Variants of a helical minibinder against archaeal translation initiation factor 1A

The starting design is a 69-residue minibinder that lays its second and third helices against strands and loops of archaeal translation initiation factor 1A. All structures and outcomes described here come from computation, not from experiment.

Target sequence: MPRRKKHGDSGPKKIRIARARNGEVYGVVLRMLGNSRLKVYCFDGKVRNARIRGKLVKRMWIREEDVVIVSPWEFQDDKADIVYRYTRSQVSWLQRKGYIPHNYLEEMFDQL

Starting design: SFLREAAERFRRYETFEEALAAVKAFAAELDRRLGGDGEEVFEIFYELQDYYNELAREYRRRERARRRQ

Predicted structure:
């Protein structure tokens, strides 16, 4: 049987990058808290309580260990909104390019 | 609710910068009083965030209206 080729020849182009000008930060999901609430270890060294906004709940299926972008609240930096969730292949790309720590899972488990 | 009353007070500032500073101070005080990561604490801060978003929209409307004069 012929092996089906993946449609990945274009690679992971247009990967969403955290927008530093908007205060966005990368992080890894530590724990699901229920009701669209998450605890996220952010790679700026802070643990934040994040929310998936109502309209995005149907579009973002987020689990523990997922890498995300969060947008910290302007009036309270230890809270945030979830902006984006990465696939495993995208996380690998982010690691290789230096956008997130190579050992981010070890950092995550140290927070547990 | 006390959050709604606070949100109404935040609208009385002349500039958004003053209102934001007031919200930051209010949130810091709530954080000191409530503490912890309980679900009920999250709900309070998420409700405050919703009022903040309404506040930001209100000040943007005020700024647009002033520019048209």
């Amino acid at each position: 049987m012929p092996r089906r080729k993946k449609h990945g020849d274009s690679g992971p182009k247009k990967i969403r990058i955290a927008r530093a000008r908007n205060g966005e930060v990368y992080g890894v999901v530590l724990r699901m808290l229920g009701n669209s609430r998450l605890k996220v270890y952010c790679f700026d060294g802070k643990v934040r309580n994040a929310r998936i906004r109502g309209k995005l709940v149907k579009r973002m299926w987020i689990r523990e260990e997922d890498v995300v972008i969060v947008s910290p609240w302007e009036f309270q930096d230890d809270k945030a909104d979830i902006v984006y969730r990465y696939t495993r292949s995208q996380v690998s790309w982010l690691q290789r390019k230096g956008y997130i720590p190579h050992n981010y899972l070890e950092e995550m488990f140290d927070q547990l | 609710s006390f959050l709604r009353e606070a949100a109404e007070r935040f609208r009385r500032y002349e500039t958004f910068e003053e209102a934001l500073a007031a919200v930051k101070a209010f949130a810091a005080e709530l954080d000191r009083r409530l503490g912890g990561d309980g679900e009920e604490v999250f709900e309070i801060f998420y409700e405050l965030q919703d009022y903040y978003n309404e506040l930001a929209r209100e000040y943007r409307r005020r700024e647009r209206a002033r520019r048209r004069q």

The interface centres on the target loop running from Trp73 to Gln76. Binder residues Leu20, Val23, Lys24 and Ala27 on helix 2, and Leu48, Gln49 and Tyr52 on helix 3, surround the target's Phe75. Binder Phe42, Phe45 and Tyr46 cover an adjoining surface that includes target Arg37, Arg51, Trp73 and Lys79. From the loop between the helices, binder Asp37 forms a salt bridge with target Lys39.

1. The first step is Glu39→Asp on binder helix 3, where the glutamate hydrogen-bonds to Asn35 in a target loop. The mutation is predicted to weaken binding, so the starting design remains the current lead. The variant cannot be placed reliably on the target. Aspartate keeps the charge but is one methylene shorter, which suggests that reach matters here.

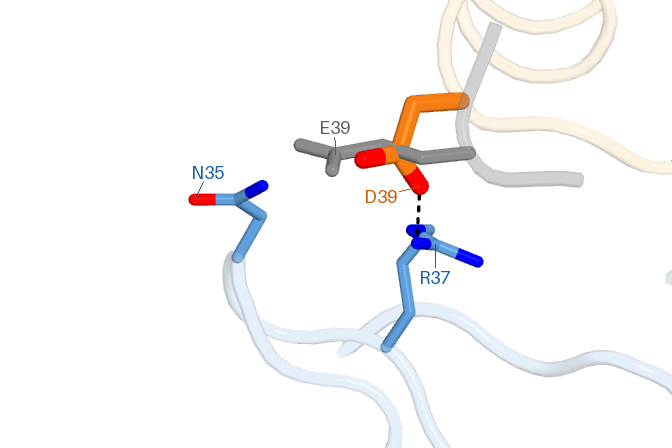
Glu39→Asp beside target Asn35 and Arg37, with the old side chain gray, the new one orange and target residues blue. In every panel, a dashed line is a polar contact in that particular model; the description keeps to bonds found in a majority of the models.

2. Gln49→Lys replaces a helix 3 residue that hydrogen-bonds to target Arg51 and Asp81 and rests against Trp73 and Phe75. Next to the current lead, the variant is predicted to bind far better, and it is carried forward. Lysine keeps both aromatic contacts but loses the hydrogen bonds, so the contacts alone do not explain the gain. Its long chain may suit the rings while bringing a positive charge near target Asp81.

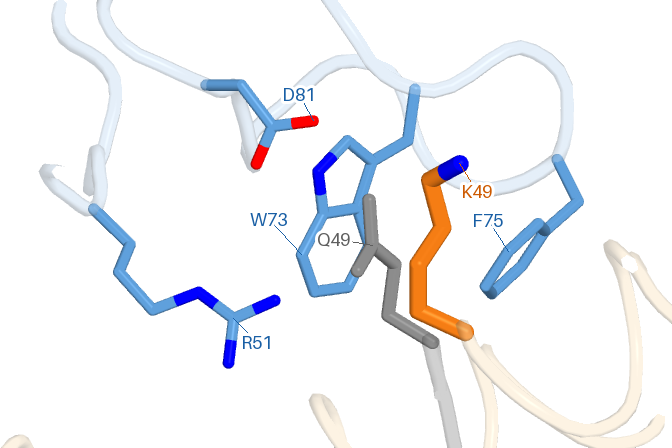
Gln49→Lys among target Arg51, Trp73, Phe75 and Asp81.

3. Ala27→Leu/Leu48→Gly alters two binder residues that meet target Phe75 from different helices. The result is probably a far worse binder, by prediction, and is set aside. No dependable bound arrangement emerges. Leucine may crowd the ring, while glycine removes a hydrophobic contact and tends to destabilize helices, but the two effects cannot be separated.

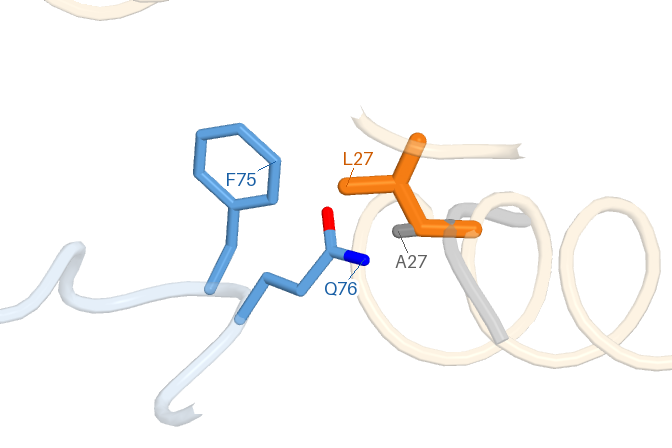
Ala27→Leu near target Phe75 and Gln76, with the variant superimposed on the earlier design's pose.

4. Asp31→Trp changes a helix 2 residue that, in the current lead, forms a salt bridge with target Lys79 and lies near the like-charged Asp78. Assessed against the lead, the variant's computed binding is far worse. Its position on the target is uncertain. Losing the salt bridge and fitting a bulky ring into polar surroundings may cost more than relieving the repulsion saves.

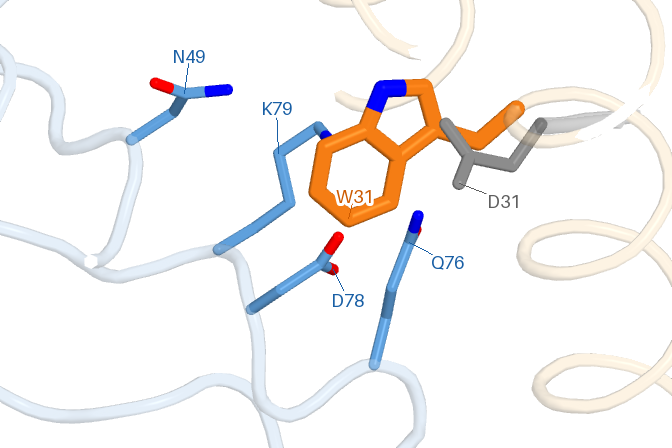
Asp31→Trp overlaid on the earlier pose, with target Asn49, Gln76, Asp78 and Lys79.

5. Lys49→Thr exchanges the binder lysine lying against target Trp73 and Phe75. In the prediction, the mutant looks like a large setback, and lysine stays. The modelled complex is too uncertain to read. Short, β-branched threonine probably cannot span both rings, and it also lacks the charge and is less suited to a helix.

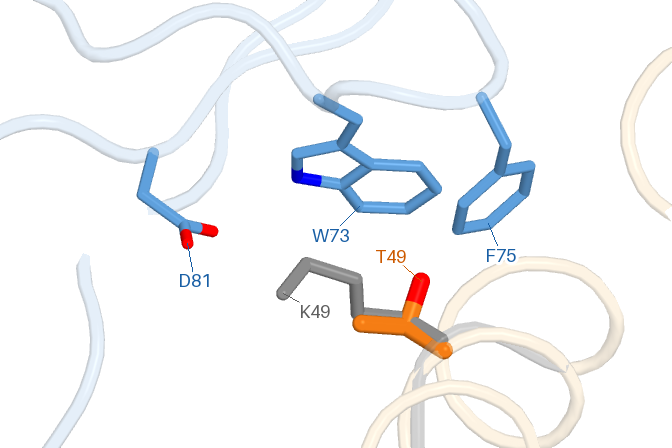
Lys49→Thr overlaid on the earlier pose, with target Trp73, Phe75 and Asp81.

6. Leu48→Trp enlarges a helix 3 side chain that touches target Phe75. The mutation sharply weakens predicted binding. Tryptophan still meets Phe75, but binder Leu20 loses its contact with that ring. The likely reading is that the indole distorts a pocket that leucine already fills well.

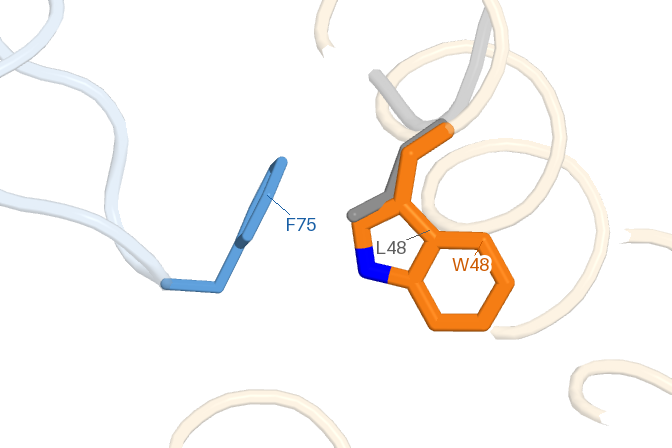
Leu48→Trp beside target Phe75.

7. Ala27→Val adds two methyl groups to a helix 2 residue in contact with target Phe75. Compared with the current lead, the variant is expected to bind far worse. Valine touches both Phe75 and Gln76, but binder Asp37 loses a backbone hydrogen bond to target Arg37, and binder Asp31 no longer lies near target Asp78. Even modest extra bulk here appears to shift how the binder sits.

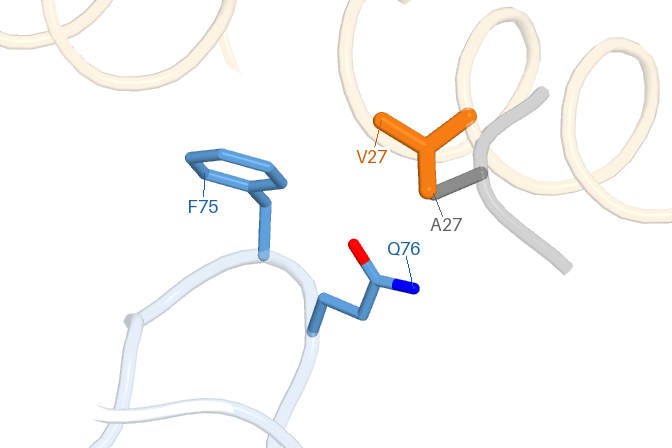
Ala27→Val beside target Phe75 and Gln76.

8. In Val23→Met/Glu39→Tyr, the original valine contacts target Phe75, and the glutamate lies against target Asn35 and hydrogen-bonds to it. The prediction marks this as probably a worse binder, and the lead is unchanged. Methionine keeps the Phe75 contact, whereas tyrosine finds no lasting partner. The lost hydrogen bond is a plausible cause, although the methionine may contribute.

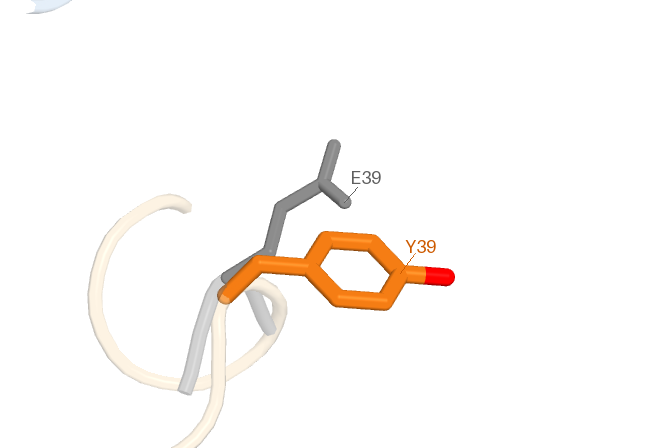
Glu39→Tyr with the old binder overlaid on the new pose and no target residue near enough to draw.

9. Phe42→Met replaces a helix 3 ring that lies on target Leu33, Arg37 and Asn49. Weighed against the current lead, the variant is predicted to bind better, and it becomes the new lead. Methionine contacts target Asn49 and Lys79. Elsewhere, binder Asp31 gains a hydrogen bond to target Gln76, and binder Asp50 a salt bridge with target Arg51. Binder Asp37 gives up its backbone bond to target Arg37, and binder Glu39 its close packing on Asn35. A slimmer, flexible side chain may let the helices settle more favorably.

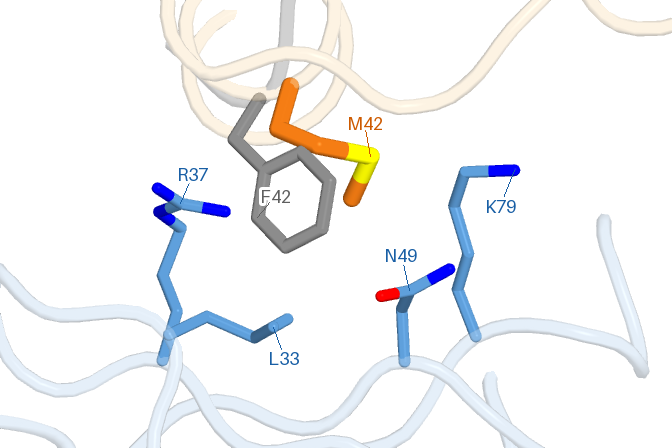
Phe42→Met among target Leu33, Arg37, Asn49 and Lys79.

10. Ala27→Ile/Lys49→Met changes two binder residues that touch target Phe75, the lysine also meeting Trp73. As modelled, the mutant looks like a major loss. It adopts no trustworthy bound position. Isoleucine may crowd the site as valine seems to, and methionine removes the charge near target Asp81, but this step isolates neither.

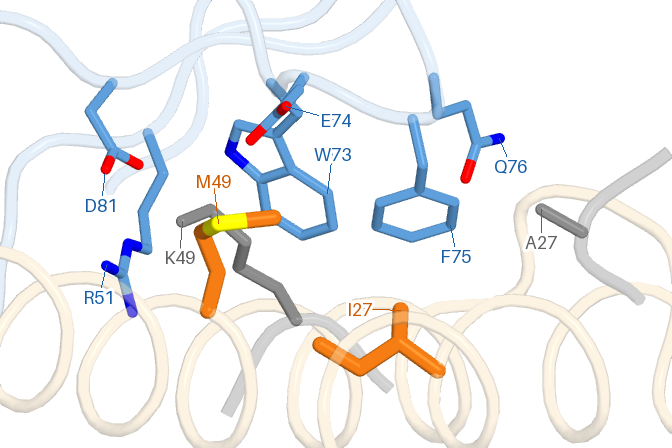
Ala27→Ile/Lys49→Met with target Arg51, Asp81 and the loop from Trp73 to Gln76.

11. In Met42→Tyr/Phe45→Gln, both on helix 3, the methionine touches target Asn49 and Lys79, and the phenylalanine Trp73, Gln76 and Lys79. Together the mutations weaken predicted binding. Tyrosine contacts target Arg37, while glutamine keeps Trp73 and Lys79 but not Gln76. Binder Tyr46 trades target Arg37 for Arg53, and binder Asp37 loses its bonds to target Lys39 and Asn49. Either the ring restored at position 42 or the ring removed at 45 could drive this rearrangement.

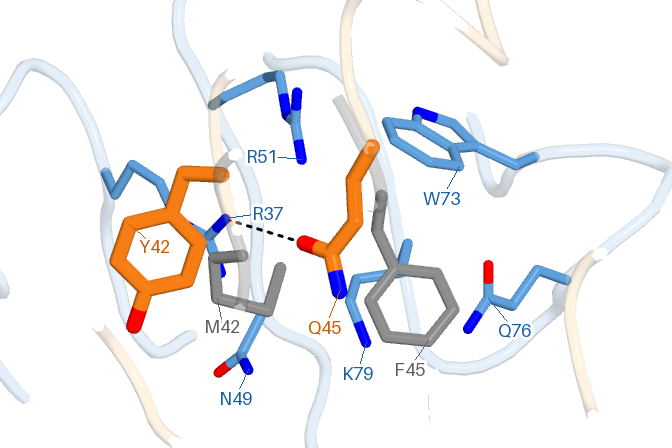
Met42→Tyr/Phe45→Gln with target Arg37, Asn49, Arg51, Trp73, Gln76 and Lys79.

12. Glu39→Gln/Tyr52→Lys alters the binder's hydrogen-bond partner for target Asn35 and a helix 3 ring resting on target Glu74 and Phe75. Next to the current lead, the variant is predicted to bind far worse. Its contacts cannot be assigned with confidence. Loss of aromatic cover over Phe75, loss of the charge at position 39, or both may be responsible.

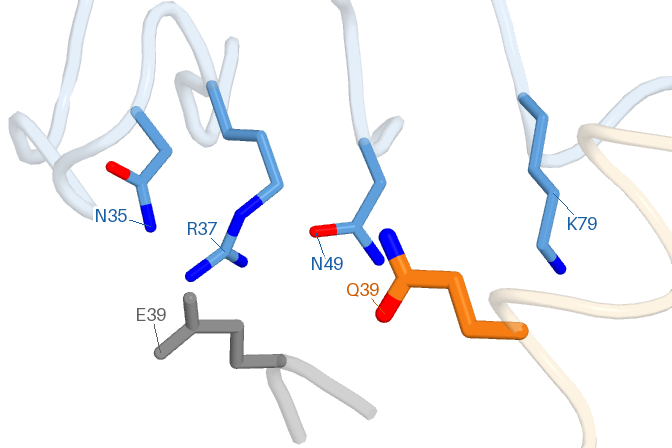
Glu39→Gln overlaid on the earlier pose, with target Asn35, Arg37, Asn49 and Lys79.

13. Asp50→Glu/Asn53→Asp lies on helix 3, where the aspartate forms a salt bridge with target Arg51 and the asparagine only grazes Arg51 and Arg53. By prediction this is probably a better binder, and both mutations are carried forward. Binder Glu50 now bridges to both arginines, while Asp53 makes only marginal contact with target Arg53. Longer reach and added negative charge plausibly suit this basic patch, though neither mutation is tested alone.

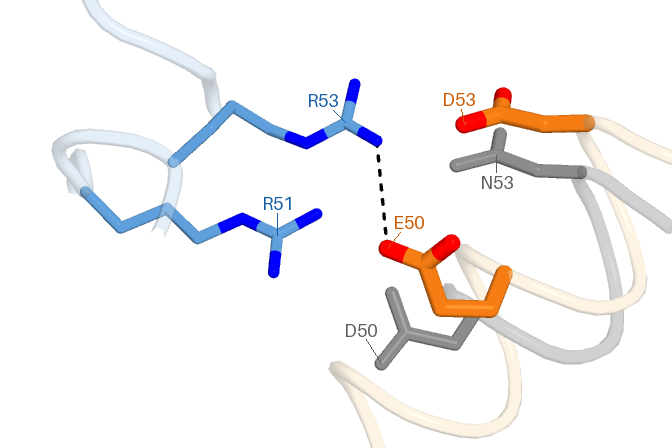
Asp50→Glu/Asn53→Asp beside target Arg51 and Arg53.

14. Met42→Asp replaces a side chain that, in the current lead, rests on target Arg37 and Lys79. The variant's computed binding is judged about equivalent to the lead's, and methionine is retained. Aspartate still touches Arg37, forms salt bridges with both residues and hydrogen-bonds to target Asn49. Binder Asp31, however, loses its bonds to target Gln76 and Lys79, so the gains and losses may cancel.

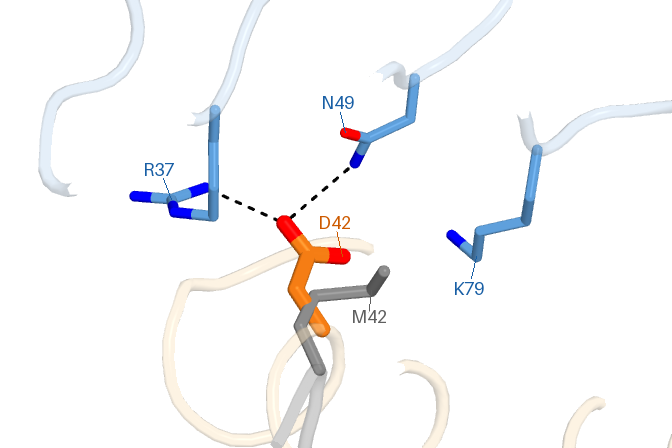
Met42→Asp among target Arg37, Asn49 and Lys79.

15. Glu39→Thr substitutes the binder glutamate that hydrogen-bonds to target Asn35. In the prediction, the mutant looks like a long stride backward. No reliable placement is found. Threonine is probably too short to take over the glutamate's role, and it carries no charge.

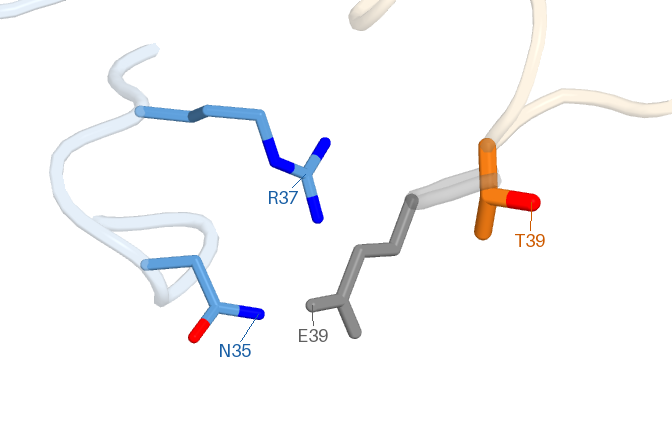
Glu39→Thr overlaid on the earlier pose, with target Asn35 and Arg37.

16. Phe16→Val/Glu39→Asp changes a helix 2 residue that just brushes target Glu74, along with the glutamate bonded to target Asn35. The pair greatly weakens predicted binding and is not kept. Valine has no persistent target contact, while aspartate keeps the Asn35 bond and adds a salt bridge with target Arg37. Binder Arg60 also pairs with target Glu74, but the salt bridges from binder Asp31 to target Lys79 and from binder Lys49 to target Asp81, both present in the lead, disappear. The shorter acid may pull the binder out of register, although the valine could also be responsible.

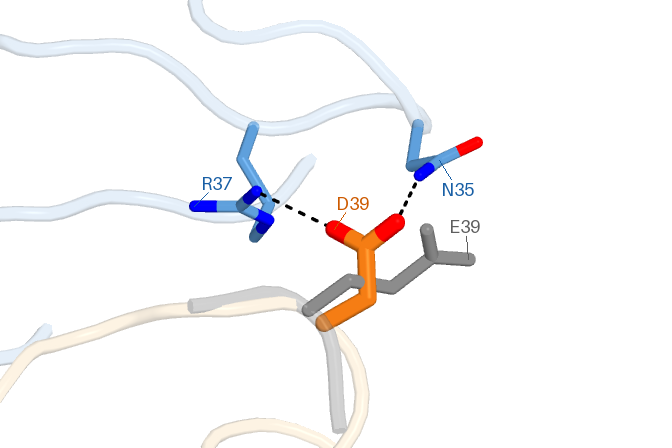
Glu39→Asp beside target Asn35 and Arg37.

The best design of the series is the lead from step 13, which carries Phe42→Met/Gln49→Lys/Asp50→Glu/Asn53→Asp. It is predicted to bind far better than the starting design, and its interface is modelled with confidence.

Final design: SFLREAAERFRRYETFEEALAAVKAFAAELDRRLGGDGEEVMEIFYELKEYYDELAREYRRRERARRRQ

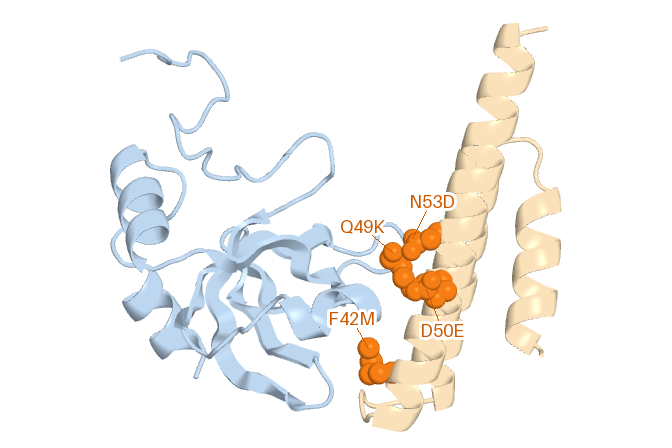
The whole final complex, with the target pale blue, the binder pale orange and the side chains that differ from the start as orange spheres.

The predictions favor a closely fitted pocket around target Phe75, built from binder Leu20, Val23, Lys24, Ala27, Leu48 and Tyr52, with Phe45 and Tyr46 covering target Trp73. Among the residues tried, alanine is preferred at position 27 and leucine at 48. Position 49 favors lysine, which in the final design lies against both target rings and pairs with Asp81, despite the nearby positive charge of target Arg51.

Around this core, the predictions favor acidic binder residues facing the target's basic and polar ones: Asp31 for Lys79 and Gln76, Asp37 for Lys39, Glu39 for Asn35, and Glu50, accompanied by Asp53, for Arg51 and Arg53. Position 42 does better with methionine than with phenylalanine and accepts aspartate about equally. The changes to avoid are added bulk at 27 or 48, tryptophan at 31, and shorter side chains at 39 or 49. Additional salt bridges bring no predicted benefit in the variants that lose established ones.